Scientist: The target is gliding motility lipoprotein GldH, from Bacteroidota: MYFQYATLPENGWNKDSTLGFDFQIDDTAVSYNVTLNSRNTSDYPYQNLWLFLKQSQPDSIIKNDTINYYLADDYGKWLGSGIGSLYQMPVLWQQNMKFPKSGKYHIAIGHGMRDSILIGITEIGLKIEKVKP

The starting minibinder is: SEDEEIEKELEKFPFKNPSEDQYRDMIISYKYARWLKRKGVKDEDLDDKKIKKYFKKFAKKYPKDAKFYLKQQKKPPKSDNLYFFIAYVLNQ

Colleague: All structures and binding effects here are computed predictions, untested by experiment.

Scientist: Rate the binder mutations S79M and F85W for their effect on binding.

Colleague: Very harmful, the prediction says. Binder loop residue S79 hydrogen-bonds to target Q47, and F85 in helix 5 rests against target W50. The variant has no reliable placement, perhaps from losing the hydroxyl or adding bulk. The starting design remains the parent, the best so far.

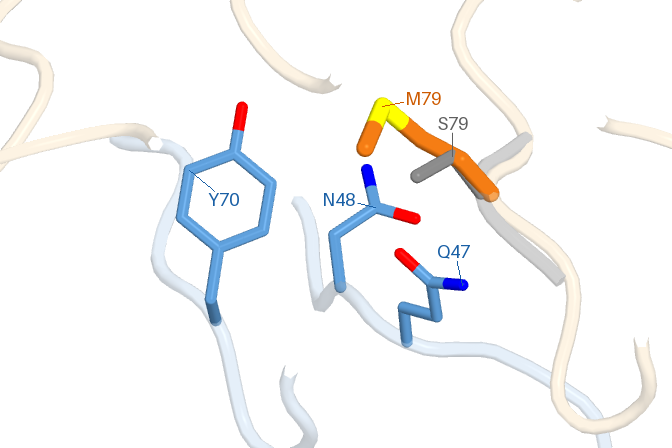
S79M beside target Q47, N48 and Y70, with the old side chain gray, the new orange and target residues blue. Each close-up shows one of several predicted models, with close polar atoms joined by dashes; only those that persist from model to model count as bonds in the text.

Scientist: True or false: F15L, K16M, D21I and F84A strengthen binding.

Colleague: False; predicted binding gets far weaker, with no dependable pose. Binder F15 normally contacts target N68, while F84 covers target W50, F52 and T66. Removing those rings may leave that strand surface poorly covered.

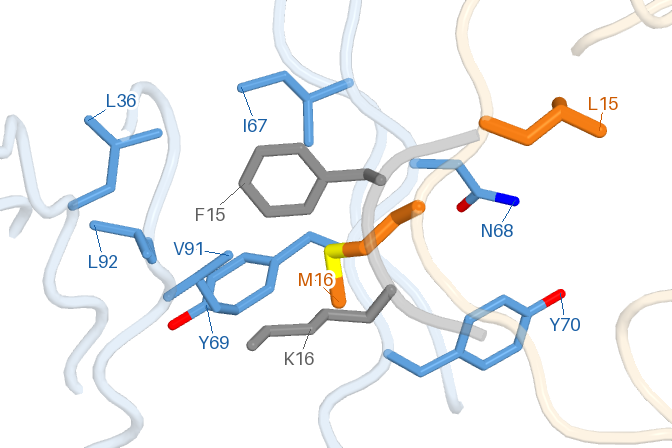
K16M and F15L overlaid on the parent's pose, near target N68 and V91.

Scientist: Do F13I, D21T, N81D and V89F leave binding better or worse?

Colleague: Far worse in the prediction, which settles on no clear complex. Binder loop residue N81 hydrogen-bonds to target N48, W50, N68 and Y70. Aspartate adds charge and cannot donate side-chain hydrogen bonds, making it a plausible but unproven culprit.

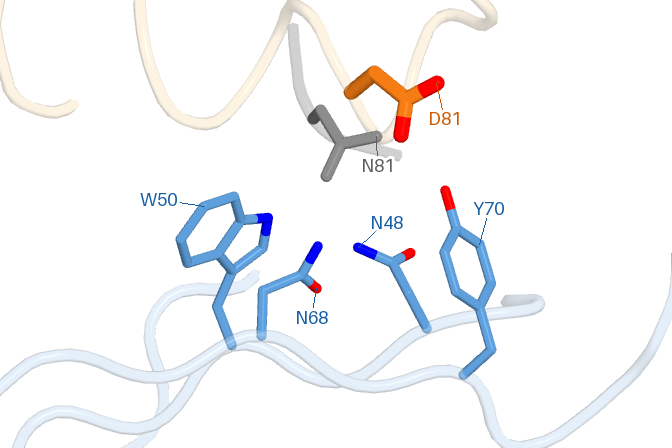
N81D among target N48, W50, N68 and Y70.

Scientist: Would you expect P76K to destabilise the complex?

Colleague: No, I expect strong stabilisation, and this becomes the parent. The loop proline has no consistent target contact, and lysine only grazes target G76, but neighbouring binder K75 gains a salt bridge to target D74. Removing proline may let the loop settle better.

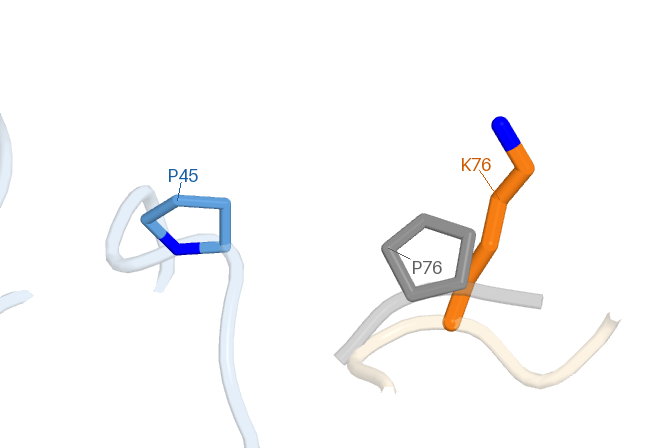
P76K near target P45.

Scientist: Rate S19T, D43Y, L82M and V89F together.

Colleague: Neutral, by prediction, so the parent stays. Threonine at binder loop position 19 keeps a hydroxyl and the hydrogen bond to target D74. The other positions make no lasting target contact before or after.

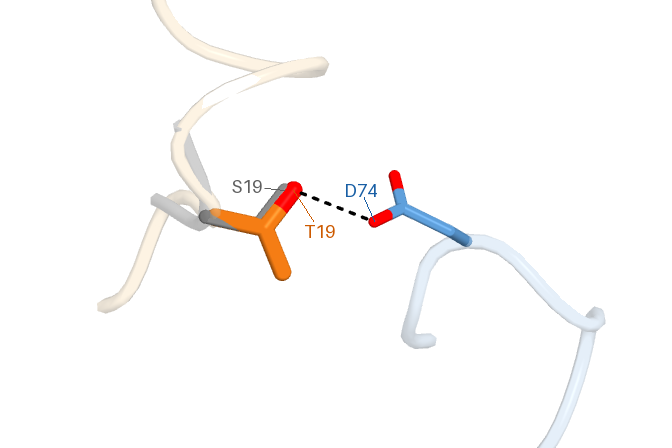
S19T beside target D74.

Scientist: True or false: K16F with Y32F strengthens binding.

Colleague: True, modelled binding improves, and both carry forward. Binder loop position 16 trades contacts with target Y69 and L92 for I67 and W93, keeping V91 and its backbone bond to N68. A ring plausibly suits this hydrophobic patch. Binder position 32 stays off the interface, though it could contribute.

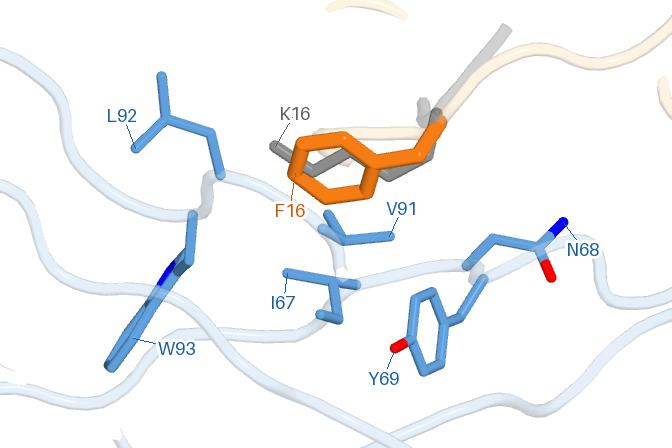
K16F near target I67, V91 and W93.

Scientist: Are S19R, S79A, D80K and F84S better or worse than the parent?

Colleague: Much worse for predicted binding. Binder positions 19, 79 and 80 lose hydrogen bonds to target D74, Q47 and N48, respectively. Serine at 84 scarcely reaches target W50, and the binder shifts, perhaps for want of its aromatic anchor.

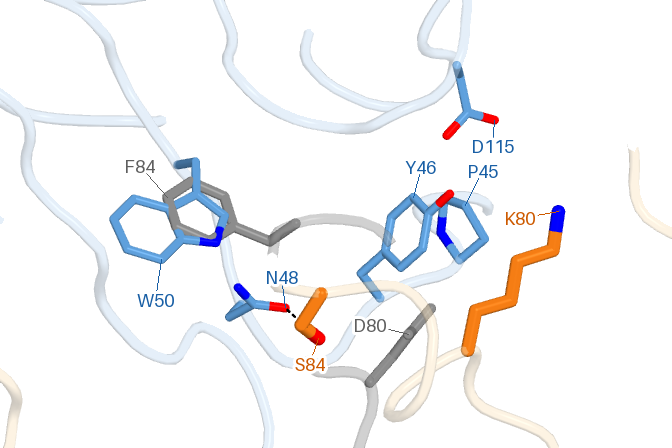
F84S and D80K near target Y46, N48 and W50, with the parent overlaid on the new pose.

Scientist: Would S19R, Q22W, K75D and P77V destabilise the complex?

Colleague: Yes, severe destabilisation is expected, with no trustworthy pose. Binder loop residue P77 normally nestles among target P45, Y46, Q47, G76 and W78. Valine may fit poorly, K75D may repel target D74, and the other mutations replace hydrogen-bonding side chains.

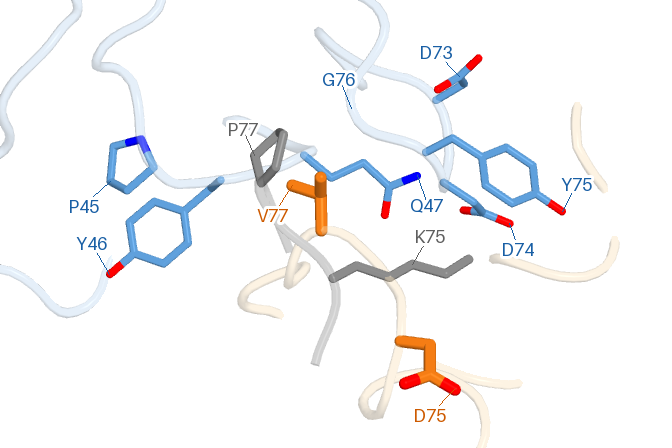
P77V and K75D near target P45, Y46, Q47 and D74.

Scientist: How do you rate S19K with M26H?

Colleague: Very harmful, as modelled, and the placement becomes uncertain. Lysine replaces the binder hydroxyl that bonds to target D74, while histidine replaces a helix 2 methionine lying against target Y70. Either could matter; an opposite charge near D74 is apparently not enough.

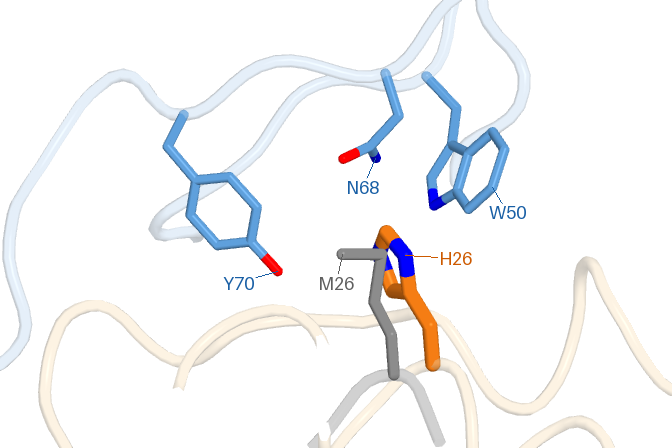
M26H near target W50, N68 and Y70.

Scientist: True or false: F13E with F16A strengthens binding.

Colleague: False; predicted binding weakens. Binder loop position 13 gives up target W50 and T66 and puts a negative charge near target D65. Alanine at 16 keeps its backbone bond but loses target I67 and W93, suggesting that hydrophobic coverage matters here.

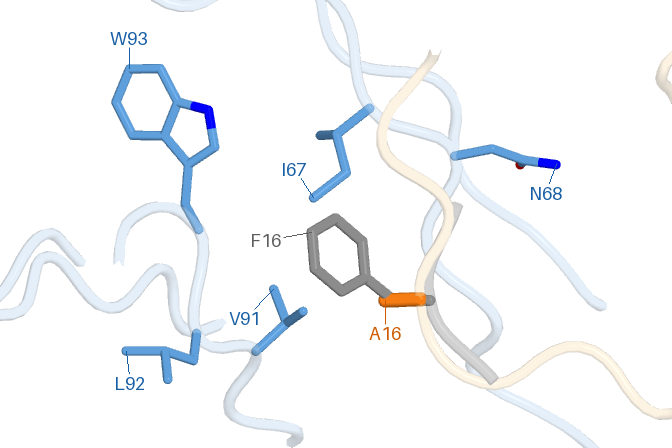
F16A near target I67, V91 and W93.

Scientist: Tell me whether Y83F leaves binding better or worse.

Colleague: Neither; computed binding looks about equal, and the parent stays. This helix 5 ring still lies against target R114 and now also meets M113, so its hydroxyl seems dispensable.

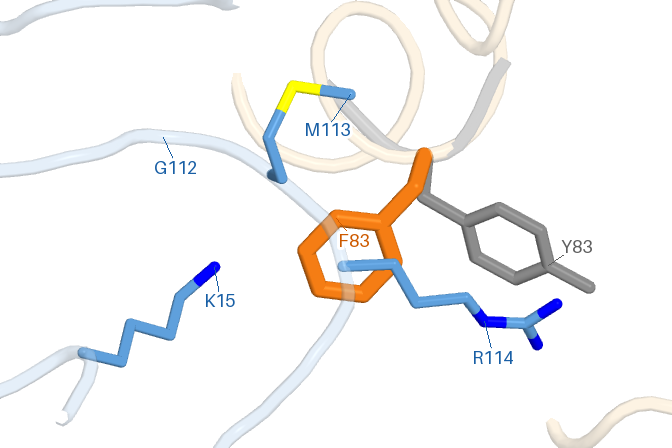
Y83F beside target M113 and R114.

Scientist: Would you expect Q22I to destabilise the complex?

Colleague: Yes, a large loss is predicted. Binder Q22, in helix 2, hydrogen-bonds to target Q47 and the backbone of A72. Isoleucine keeps the contact with target Y70 but makes neither bond, and binder P77 and S79 change how they engage Q47. This lone mutation suggests that the amide organises a wider polar network.

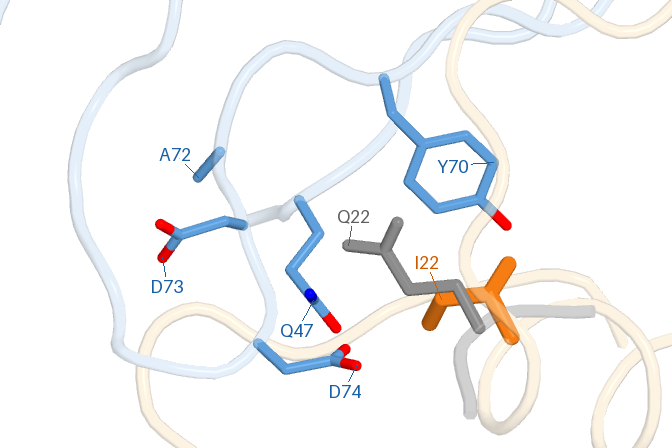
Q22I among target Q47, Y70 and A72.

Scientist: Rate F13I, F15H, F16Y and D80S.

Colleague: Beneficial, the prediction says, and all enter the parent. Binder I13 adds target I67 to its contacts, while H15 reaches target W50 and hydrogen-bonds to N68. Binder Y16 and S80 add backbone bonds to target Y70 and W50, respectively, although binder N81 loses its bond to N68. Closer pairing with the target strand may explain the gain, but no mutation earns sole credit.

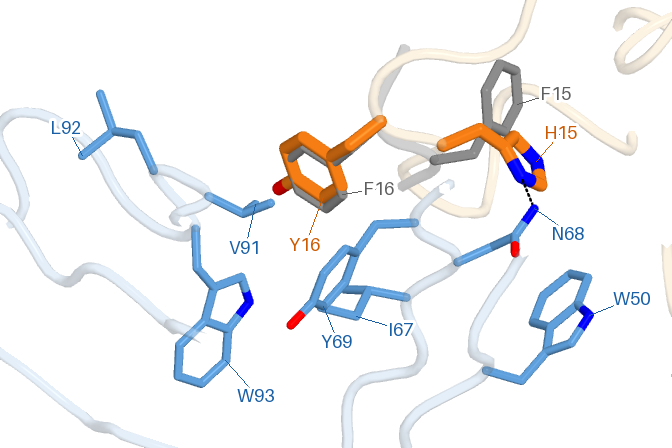
F16Y and F15H near target W50, N68, Y69 and V91.

Scientist: True or false: I13S, Y16R, Q22V and S80T strengthen binding.

Colleague: False; modelled binding falls sharply, without a convincing pose. Q22V removes the same binder amide as Q22I, while I13S and Y16R replace side chains covering target I67 and its neighbours. Polar and hydrophobic losses may compound.

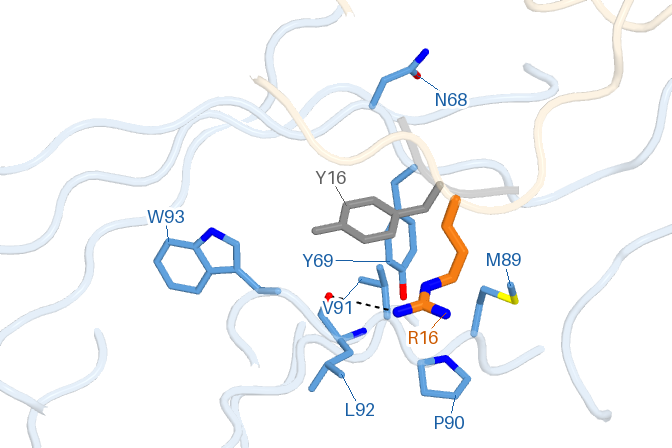
Y16R near target Y69, V91 and W93.

Scientist: Is N17R better or worse than the parent?

Colleague: Neither; predicted binding is similar, so it is not kept. The binder's loop asparagine skims target Y70, L79 and M89. Arginine sits more firmly against M89, but binder I13 loses target I67, possibly cancelling any benefit.

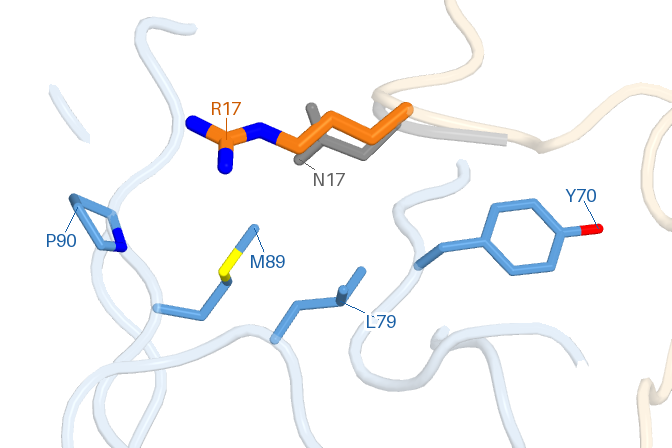
N17R near target Y70, L79 and M89.

Scientist: Would Y16F destabilise the complex?

Colleague: No, computed stability stays about the same, and the parent keeps tyrosine. Phenylalanine exchanges target Y69 for W93 while preserving the backbone bonds to target N68 and Y70. Either ring seems to serve.

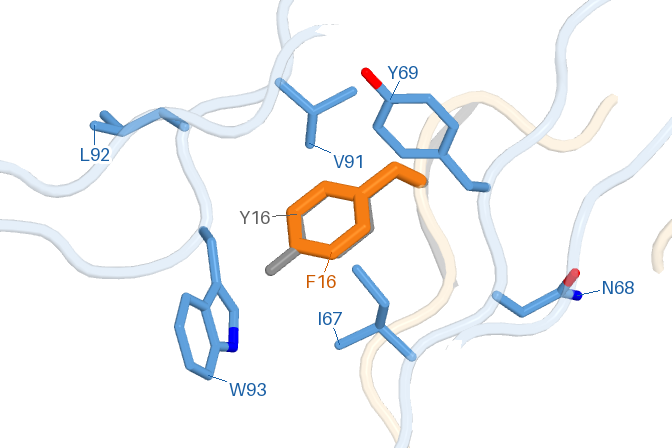
Y16F near target Y69, V91 and W93.

Scientist: Rate this round: H15F, Y16K, K78A and S80D.

Colleague: Harmful, according to the prediction. Binder position 15 loses target W50 and its hydrogen bond to N68, position 16 loses target I67, and loop position 78 loses target Y46. New salt bridges, from binder D80 and K75 to target R114 and D74 respectively, apparently cannot compensate.

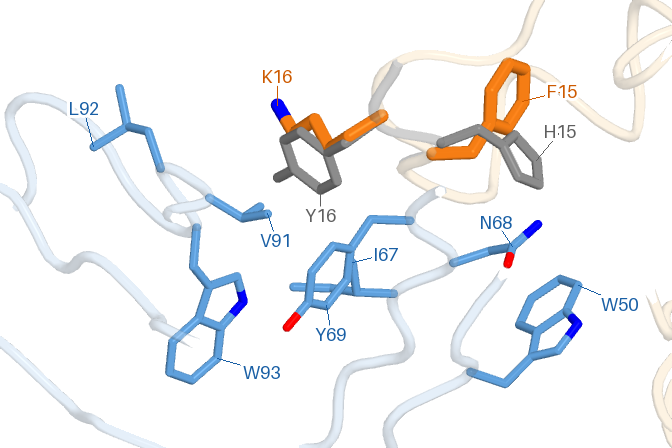
Y16K and H15F near target W50, I67 and N68.

Scientist: Which design ranks best overall?

Colleague: The one carrying F13I, F15H, K16Y, Y32F, P76K and D80S, with a confidently modelled interface and far better predicted binding than the start: SEDEEIEKELEKIPHYNPSEDQYRDMIISYKFARWLKRKGVKDEDLDDKKIKKYFKKFAKKYPKDAKFYLKQQKKKPKSSNLYFFIAYVLNQ

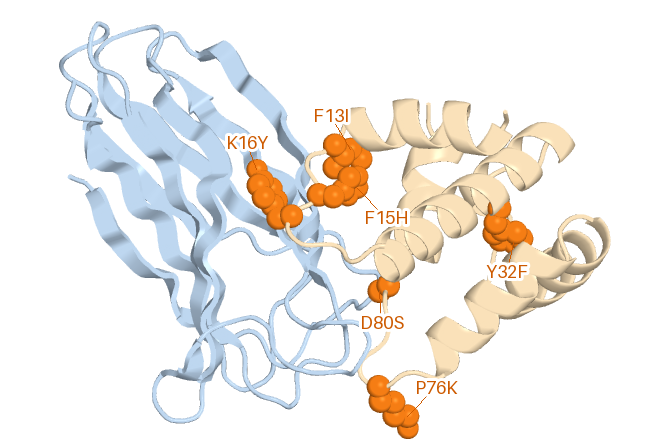
The final complex, with the target pale blue, the binder pale orange and side chains differing from the start as orange spheres.

Scientist: What does this target want from a binder?

Colleague: The predictions favor a binder loop pairing its backbone with target N68 and Y70, with a hydrophobic residue at 13 and an aromatic ring at 16. Histidine at 15 and serine at 80 belong to the best combination, though neither is assessed alone. Binder Q22 has the clearest individual support, its amide linking target Q47 and A72, and lysine beats proline at binder position 76.

Evidence from combined mutations favors keeping a small hydroxyl side chain at binder 19, along with P77, S79 and N81 for loop fit and hydrogen bonding, and F84 and F85 against target W50. It argues against stripping those rings or amides, placing acidic residues beside target D65 or D74, and trading close packing for salt bridges.